# Mutations in a minibinder directed at a Burkholderiales thioredoxin

An exposed tryptophan, a cysteine and a glycine-rich loop flanked by lysines pose a mixed chemical problem: a binder must cover nonpolar surface while accommodating backbone polar groups and charge. This site belongs to a thiol-disulfide isomerase or thioredoxin from Burkholderiales, and the binder has 92 residues. All structures and all gains, losses and ties described here are computed, not measured.

Target sequence: MQRRHLLGWAAVGGVAVAGGAMLALRHERQSDGGASPAAAPSSAPLSDTAAAFWNASFDTLDQQPYLPAQLRGKPLLLNFWATWCAPCVKELPEINQFHDEFSAKGWQVLGLAVDAPTPVRGFLAKLPLRFPVALAGLTGTDLSRQLGNTKGGLPFTVAFSAQGEPIWRKLGATHLEELRQMAAGVPT

Starting binder: MTVRVEDEDDGYVVIFVTPDDDEDGIAFRIRFNPDDISTVRFDPKTGRLYNEDNDTPYVVVPDDGVSEEIVYDDWIVIVDDDGNLEIRRRDQ

Predicted starting complex, target first:
Amino acid sequence: MQRRHLLGWAAVGGVAVAGGAMLALRHERQSDGGASPAAAPSSAPLSDTAAAFWNASFDTLDQQPYLPAQLRGKPLLLNFWATWCAPCVKELPEINQFHDEFSAKGWQVLGLAVDAPTPVRGFLAKLPLRFPVALAGLTGTDLSRQLGNTKGGLPFTVAFSAQGEPIWRKLGATHLEELRQMAAGVPT
Amino acid sequence: MTVRVEDEDDGYVVIFVTPDDDEDGIAFRIRFNPDDISTVRFDPKTGRLYNEDNDTPYVVVPDDGVSEEIVYDDWIVIVDDDGNLEIRRRDQ
């Protein structure tokens, strides 16, 4: 009796593993000949860290997917913030000003809120941000650490080159003049 | 320094540690399972979270206002002279 139960358990485990492998192989074979050529910049090598960010999906405040991949090809300032984070709130007007000043120079800004949607909506009604805001969620929190936020604190800011690689980062409040100096060193 | 403690629906506790409005600094969101630990220590200089089982309990003795104790529901937050945090259940 017990030996038959052990064999049944092993067979169930084996079937699940085989099923997963078969599906993965079928998907790979089906997409080989159908791959659309070069819609993405396939000639730009990405580090594992950069790929993890650019291939992520976040939620907007309206619970729609936000795909950072849509921002590829231009420099990006990524700012992790929260409404409960006083130093984040203090720096946001300067991030707004950076966005205003550098958008015509090819820069983009994305705010990732480490926060719930309701507090963020209430905050933005009082201090509008002129750049996109998405919710970091668990994925964005993990990516923050992968991007070099080893302490896990806020604010945390990362600049990406036009090629999609992280080229500058700071834990703690940023100021407009240091952002100007950083951006001056980045080809657009 | 401002500390806020929240209980989450899944039984976890979340602690928000934020510099005062007129101070520069780093804010933290610390999440832990109170069933696994009775006291949590957090070092804001390193961002490290300590379990009581790994260290001798840190006791902050208030002296001349260089340390403070914040009571929040079932939790006590103690700030030492170096800015380290000890967080423990009020009943213990």

Initially, binder Phe16, Ala27 and Arg29 lie against target Trp84, and Ala27 forms a backbone-to-backbone hydrogen bond with target Leu154. Binder Ile26 and Phe28 meet the target's Lys151–Gly153 loop, while binder Thr18, Pro19 and Asp24 meet target Ala86, Pro87 and Lys90, respectively. Each variant is made from, and compared with, the best design so far, called the incumbent. All mutations are in the binder.

## The Lys151 loop and its surroundings

T46E replaces a loop threonine that grazes target Lys151. The variant is predicted to be strongly affinity-reducing, and no reliable binding pose emerges. A glutamate near a lysine might seem attractive, but proximity does not guarantee a salt bridge, and the mutation may disturb the binder's own loop.

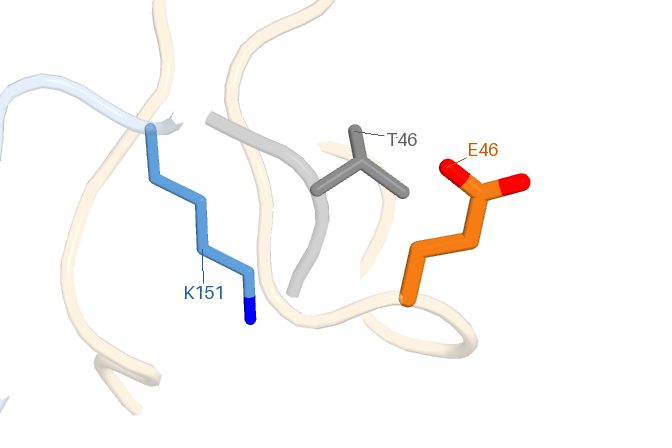
T46E near target Lys151, with the old side chain gray, the new one orange and target residues blue. The close-ups each come from a single predicted structure, whose polar contacts are dashed; the text goes by what most predictions agree on, which may be fewer bonds.

D22G, P44I, V59R and V66D alter loop residues that have no steady target contact. With these installed, the design is expected to be a far inferior binder, with no dependable placement. Lost contacts cannot explain this; exchanging valines for charged residues may destabilize the fold, but no mutation is isolated.

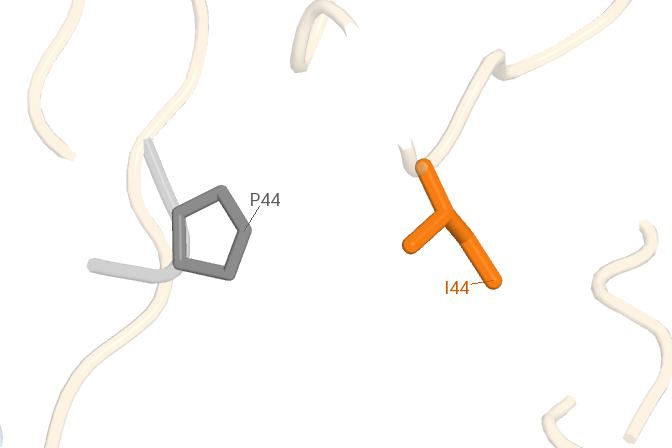
P44I, with no target residue close enough to be drawn.

I26M changes a loop residue resting on target Gly153 and Leu171, and N54D changes one away from the target. With both in place, the target is predicted to be engaged better than by the incumbent, and both are carried forward. The pose shifts, and Met26 adds target Lys151, Leu154 and Gly172 to the earlier contacts. Its longer, unbranched side chain plausibly follows this surface more closely. Asp54 makes no steady contact, though a contribution cannot be excluded.

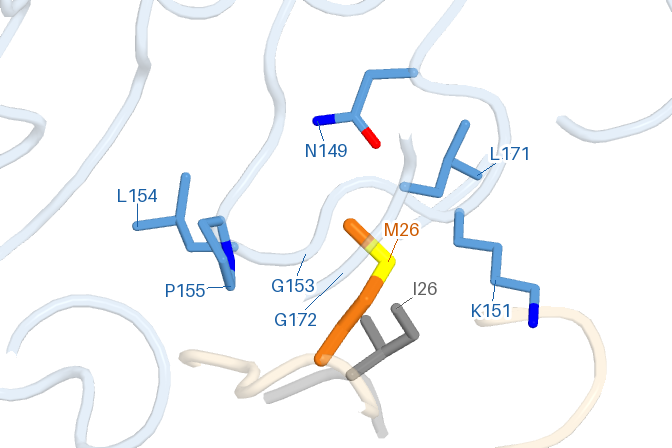
I26M among target Lys151, Gly153, Leu154, Leu171 and Gly172.

## The binder's periphery

S38V and Q92L in loops, together with L49F and N51Y in the fifth strand, replace residues lacking steady target contacts. The combination is predicted to reduce affinity sharply, and the complex has no well-defined arrangement. All the replacements add hydrophobic surface, which may suit the fold poorly, but the contacts offer no explanation.

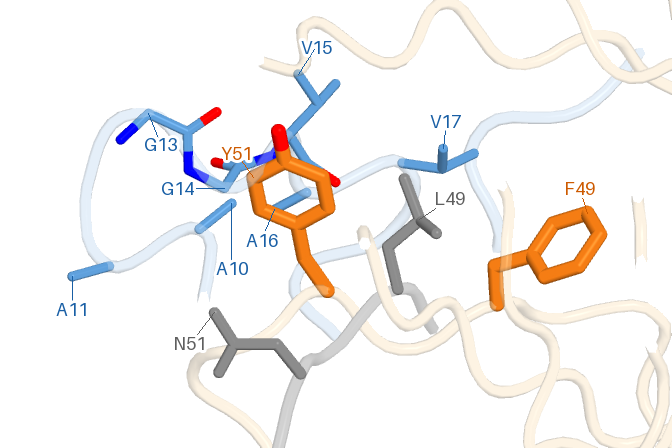
N51Y and L49F, with target residues from the Ala10–Val17 stretch.

## The strand facing Trp84 and Leu154

A27S, F28Y, R31L and V66F come together. Binder Ala27 touches target Trp84, Cys85 and Pro87 and hydrogen-bonds to Leu154, Phe28 covers target Lys151–Gly153, and Arg31 and Val66 have no steady contact. The variant is modelled as a much weaker binder and cannot be placed with confidence. New hydroxyls at 27 and 28 could be buried without partners, although the other mutations may also matter.

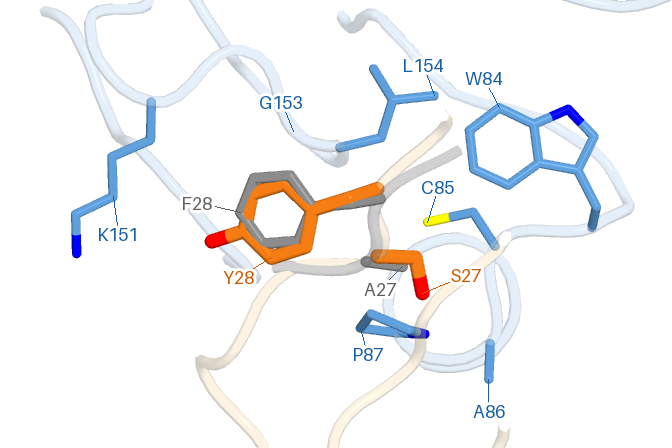
A27S and F28Y beside target Trp84, Cys85, Pro87, Lys151, Gly153 and Leu154.

A27Y replaces the same alanine, and D36Y a loop aspartate off the interface. Predicted engagement of the target is far worse than the incumbent's, with no reliable pose. A backbone hydrogen bond holds the chains close together, so tyrosine at 27 probably lacks room, though it is not tested alone.

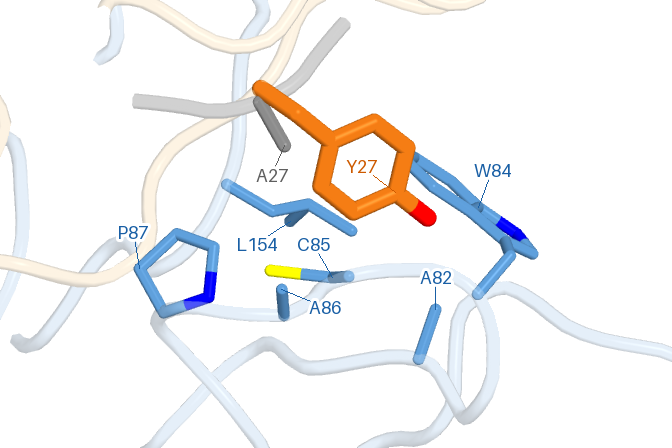
A27Y beside target Trp84, Cys85, Ala86, Pro87 and Leu154.

R29I changes a third-strand residue lying on target Trp84, while L49Q, E52D and S67T change residues without steady contacts. The set is predicted to enhance affinity and becomes the incumbent. In a different pose, Ile29 touches both Trp84 and target Leu138. Isoleucine favors strands and offers an uncharged surface to these nonpolar neighbors, making it a plausible contributor. The other new residues remain off the target, but their effects cannot be separated.

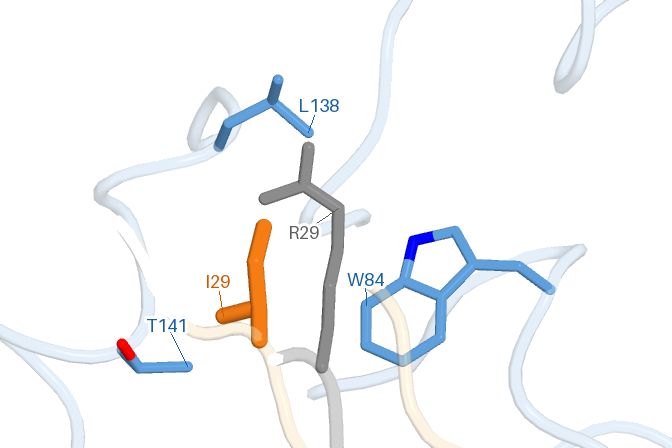
R29I with target Trp84, Leu138 and Thr141.

M26H replaces the methionine spanning target Lys151 to Gly172, and R31K replaces an arginine that now touches target Thr139. With these installed, the design is expected to be a roughly equivalent binder, and the incumbent stays. The pose shifts, His26 retains only Leu171, and Lys31 has no steady contact. The broad reach of Met26 therefore appears dispensable in this background.

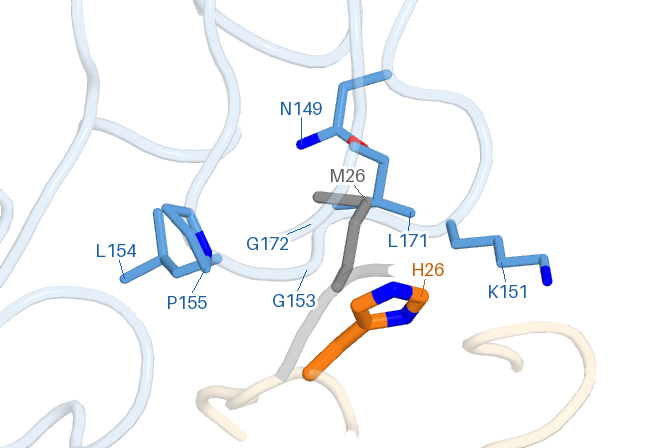
M26H with target Lys151, Gly153, Leu154, Leu171 and Gly172.

D21Y, M26S, F28Q and R31T affect a backbone hydrogen bond to target Lys90, the methionine and phenylalanine along the Lys151 loop, and the Thr139 contact, respectively. The target is predicted to be engaged far less well, and no trustworthy pose results. Making both 26 and 28 smaller and polar may remove too much cover from the loop, though individual effects are unresolved.

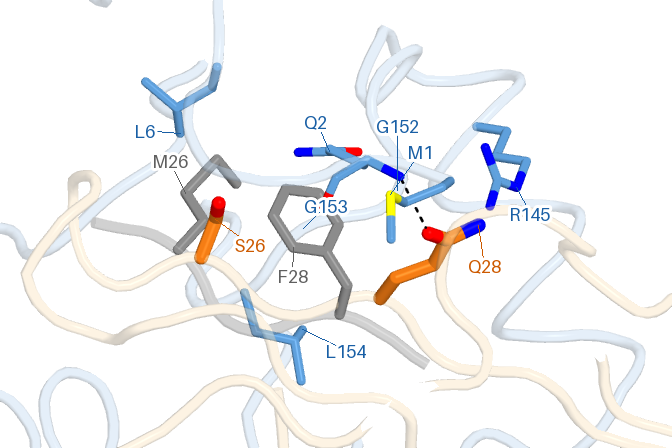
M26S and F28Q with target residues including Arg145, Gly152, Gly153 and Leu154.

F28Y and I29P alter adjacent strand residues, the first against target Lys151–Gly153 and the second against Trp84 and Leu138. The pair is computed to be strongly affinity-reducing, leaving the binder's placement uncertain. Proline lacks a backbone NH and could disrupt the strand. Tyr28 also remains suspect, since both variants containing it fare poorly.

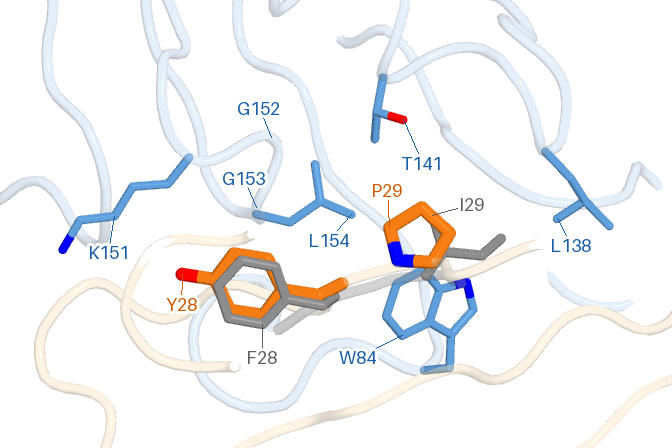
F28Y and I29P with target Trp84, Leu138 and Lys151–Leu154.

## Contacts with Arg145, Pro87 and Leu138

G47Q adds a side chain to a fifth-strand glycine whose backbone hydrogen-bonds to target Arg145. The variant is predicted to be an inferior binder. The pose shifts and that bond disappears; Gln47 only brushes target Lys151, and binder Phe28 loses its own Lys151 contact. Glycine probably permits a backbone shape or close approach that glutamine does not.

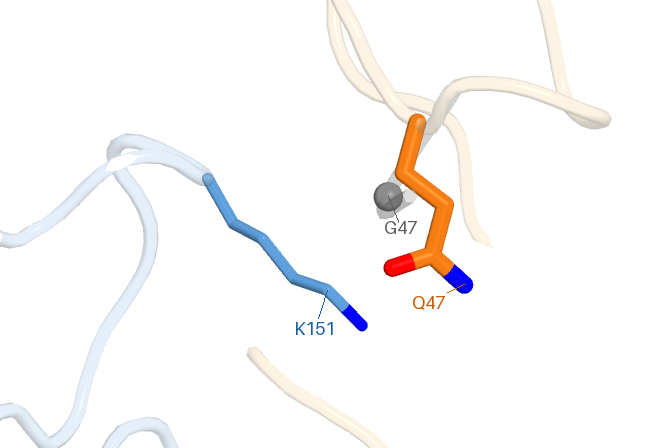
G47Q near target Lys151.

P19S changes the loop proline against target Pro87, and A27E changes the alanine against Trp84, Cys85 and Leu154. With both in place, modelled engagement is far worse, with no settled pose. Glutamate would bring bulk and charge into a close, largely nonpolar contact, while serine may loosen the loop.

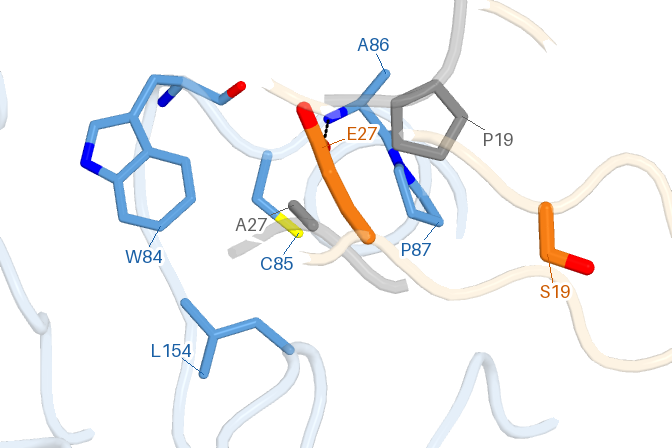
A27E and P19S with target Trp84–Pro87 and Leu154.

V14S replaces a second-strand valine in contact with target Leu138. The mutation is predicted to be affinity-enhancing and is carried forward. The pose shifts, and Ser14 only skims Leu138. The lighter contact does not itself explain the gain, but a smaller side chain may let neighboring residues settle more favorably.

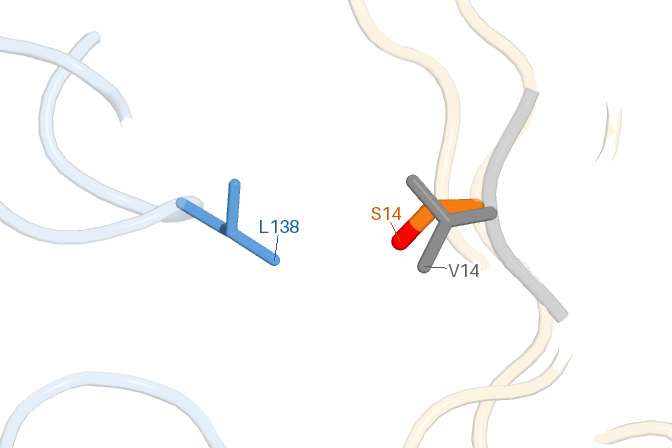
V14S beside target Leu138.

## Outer positions and the Cys85 contact

P44L replaces a loop proline in marginal contact with target Lys151. The variant is expected to be an equivalent binder and is not adopted. Leu44 makes no steady contact, suggesting that the proline's contact contributes little.

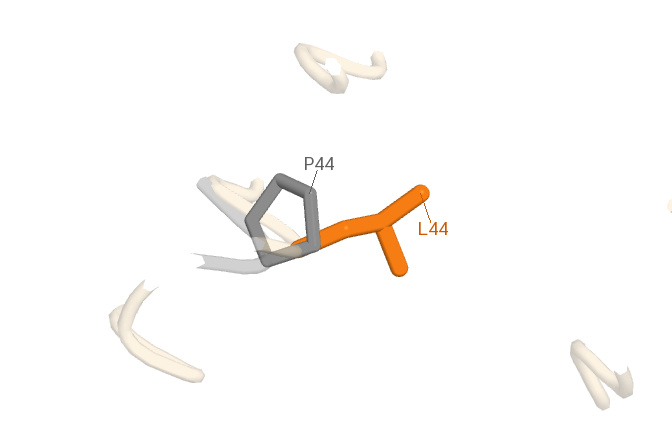
P44L, with no target residue near enough to be shown.

R48E and N51Q alter fifth-strand residues with no steady target contact. The target is predicted to be engaged far worse than by the incumbent. Neither new residue makes steady contact, but the pose shifts and binder Tyr72 meets target Leu6, outside the main site. The contacts do not explain the loss; the charge reversal or the loss of Asn51 may perturb the binder internally.

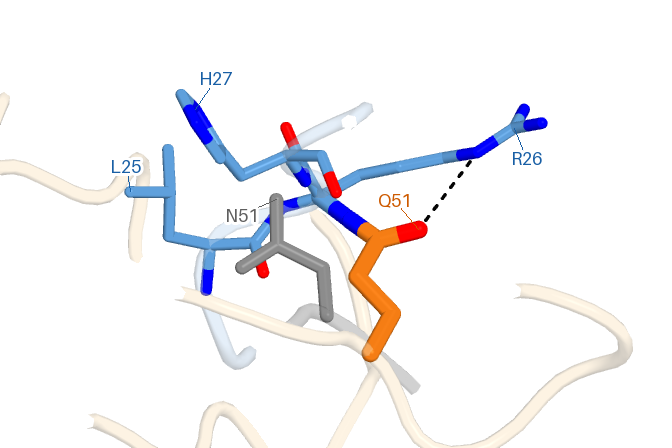
N51Q with target Leu25, Arg26 and His27.

V3T changes a first-strand residue away from the target, and A27E again replaces the alanine beside target Trp84, Cys85 and Leu154. The predicted effect is a large reduction in affinity, with no reliable pose. A similar result with a different accompanying mutation strengthens the inference that glutamate fits poorly at 27.

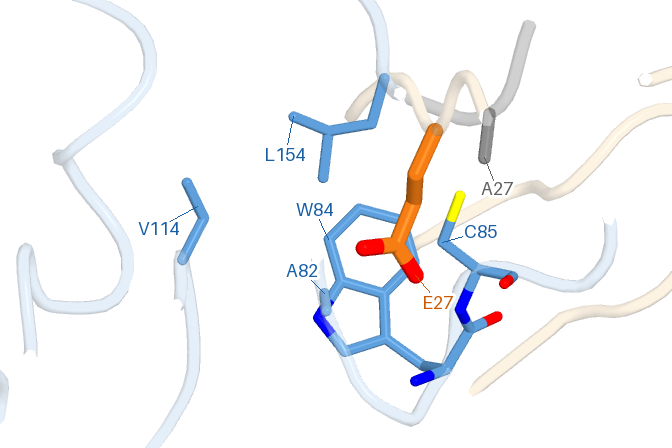
A27E with target Ala82, Trp84, Cys85, Val114 and Leu154.

## The resulting complex

The best design carries V14S, I26M, R29I, L49Q, E52D, N54D and S67T. It is predicted to bind far better than the starting design, and its interface is modelled with confidence.

Final binder: MTVRVEDEDDGYVSIFVTPDDDEDGMAFIIRFNPDDISTVRFDPKTGRQYNDDDDTPYVVVPDDGVTEEIVYDDWIVIVDDDGNLEIRRRDQ

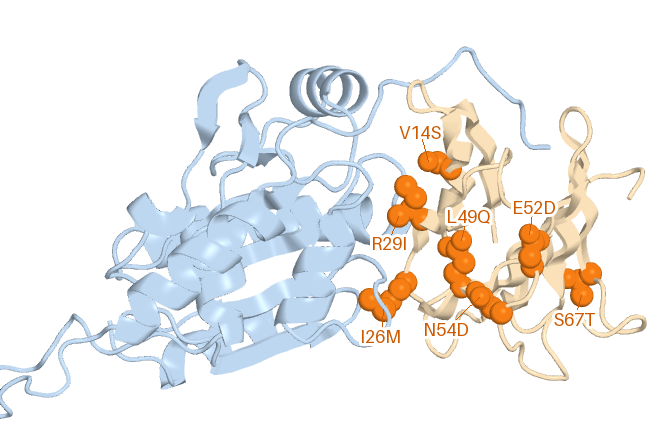
The whole final complex, with the target pale blue, the binder pale orange and side chains that differ from the start as orange spheres.

## What the target favors

The predictions favor an interface centered on binder positions 26–29. Position 27 appears to need a small nonpolar residue, alanine, against target Trp84 and Cys85, with its backbone bonded to Leu154. Phenylalanine at 28 covers the target's Lys151–Gly153 loop. Methionine at 26 reaches along that loop to Leu171, although histidine appears tolerated. Isoleucine at 29 joins binder Phe16 over target Trp84 and Leu138.

Around this center, the predictions favor serine over valine at 14 and glycine at 47, whose backbone bonds to target Arg145. Binder Thr18 hydrogen-bonds to the backbone of target Ala86, Pro19 rests on target Pro87, and binder Glu8 and Arg31 border target Leu138.

Glutamate at 46 and glutamine at 47 are each disfavored on their own. Combined mutations also argue, less directly, against larger or polar residues at 27, tyrosine or glutamine at 28, and proline at 29. Positions away from the target need care too, since several variants confined to them show large predicted losses.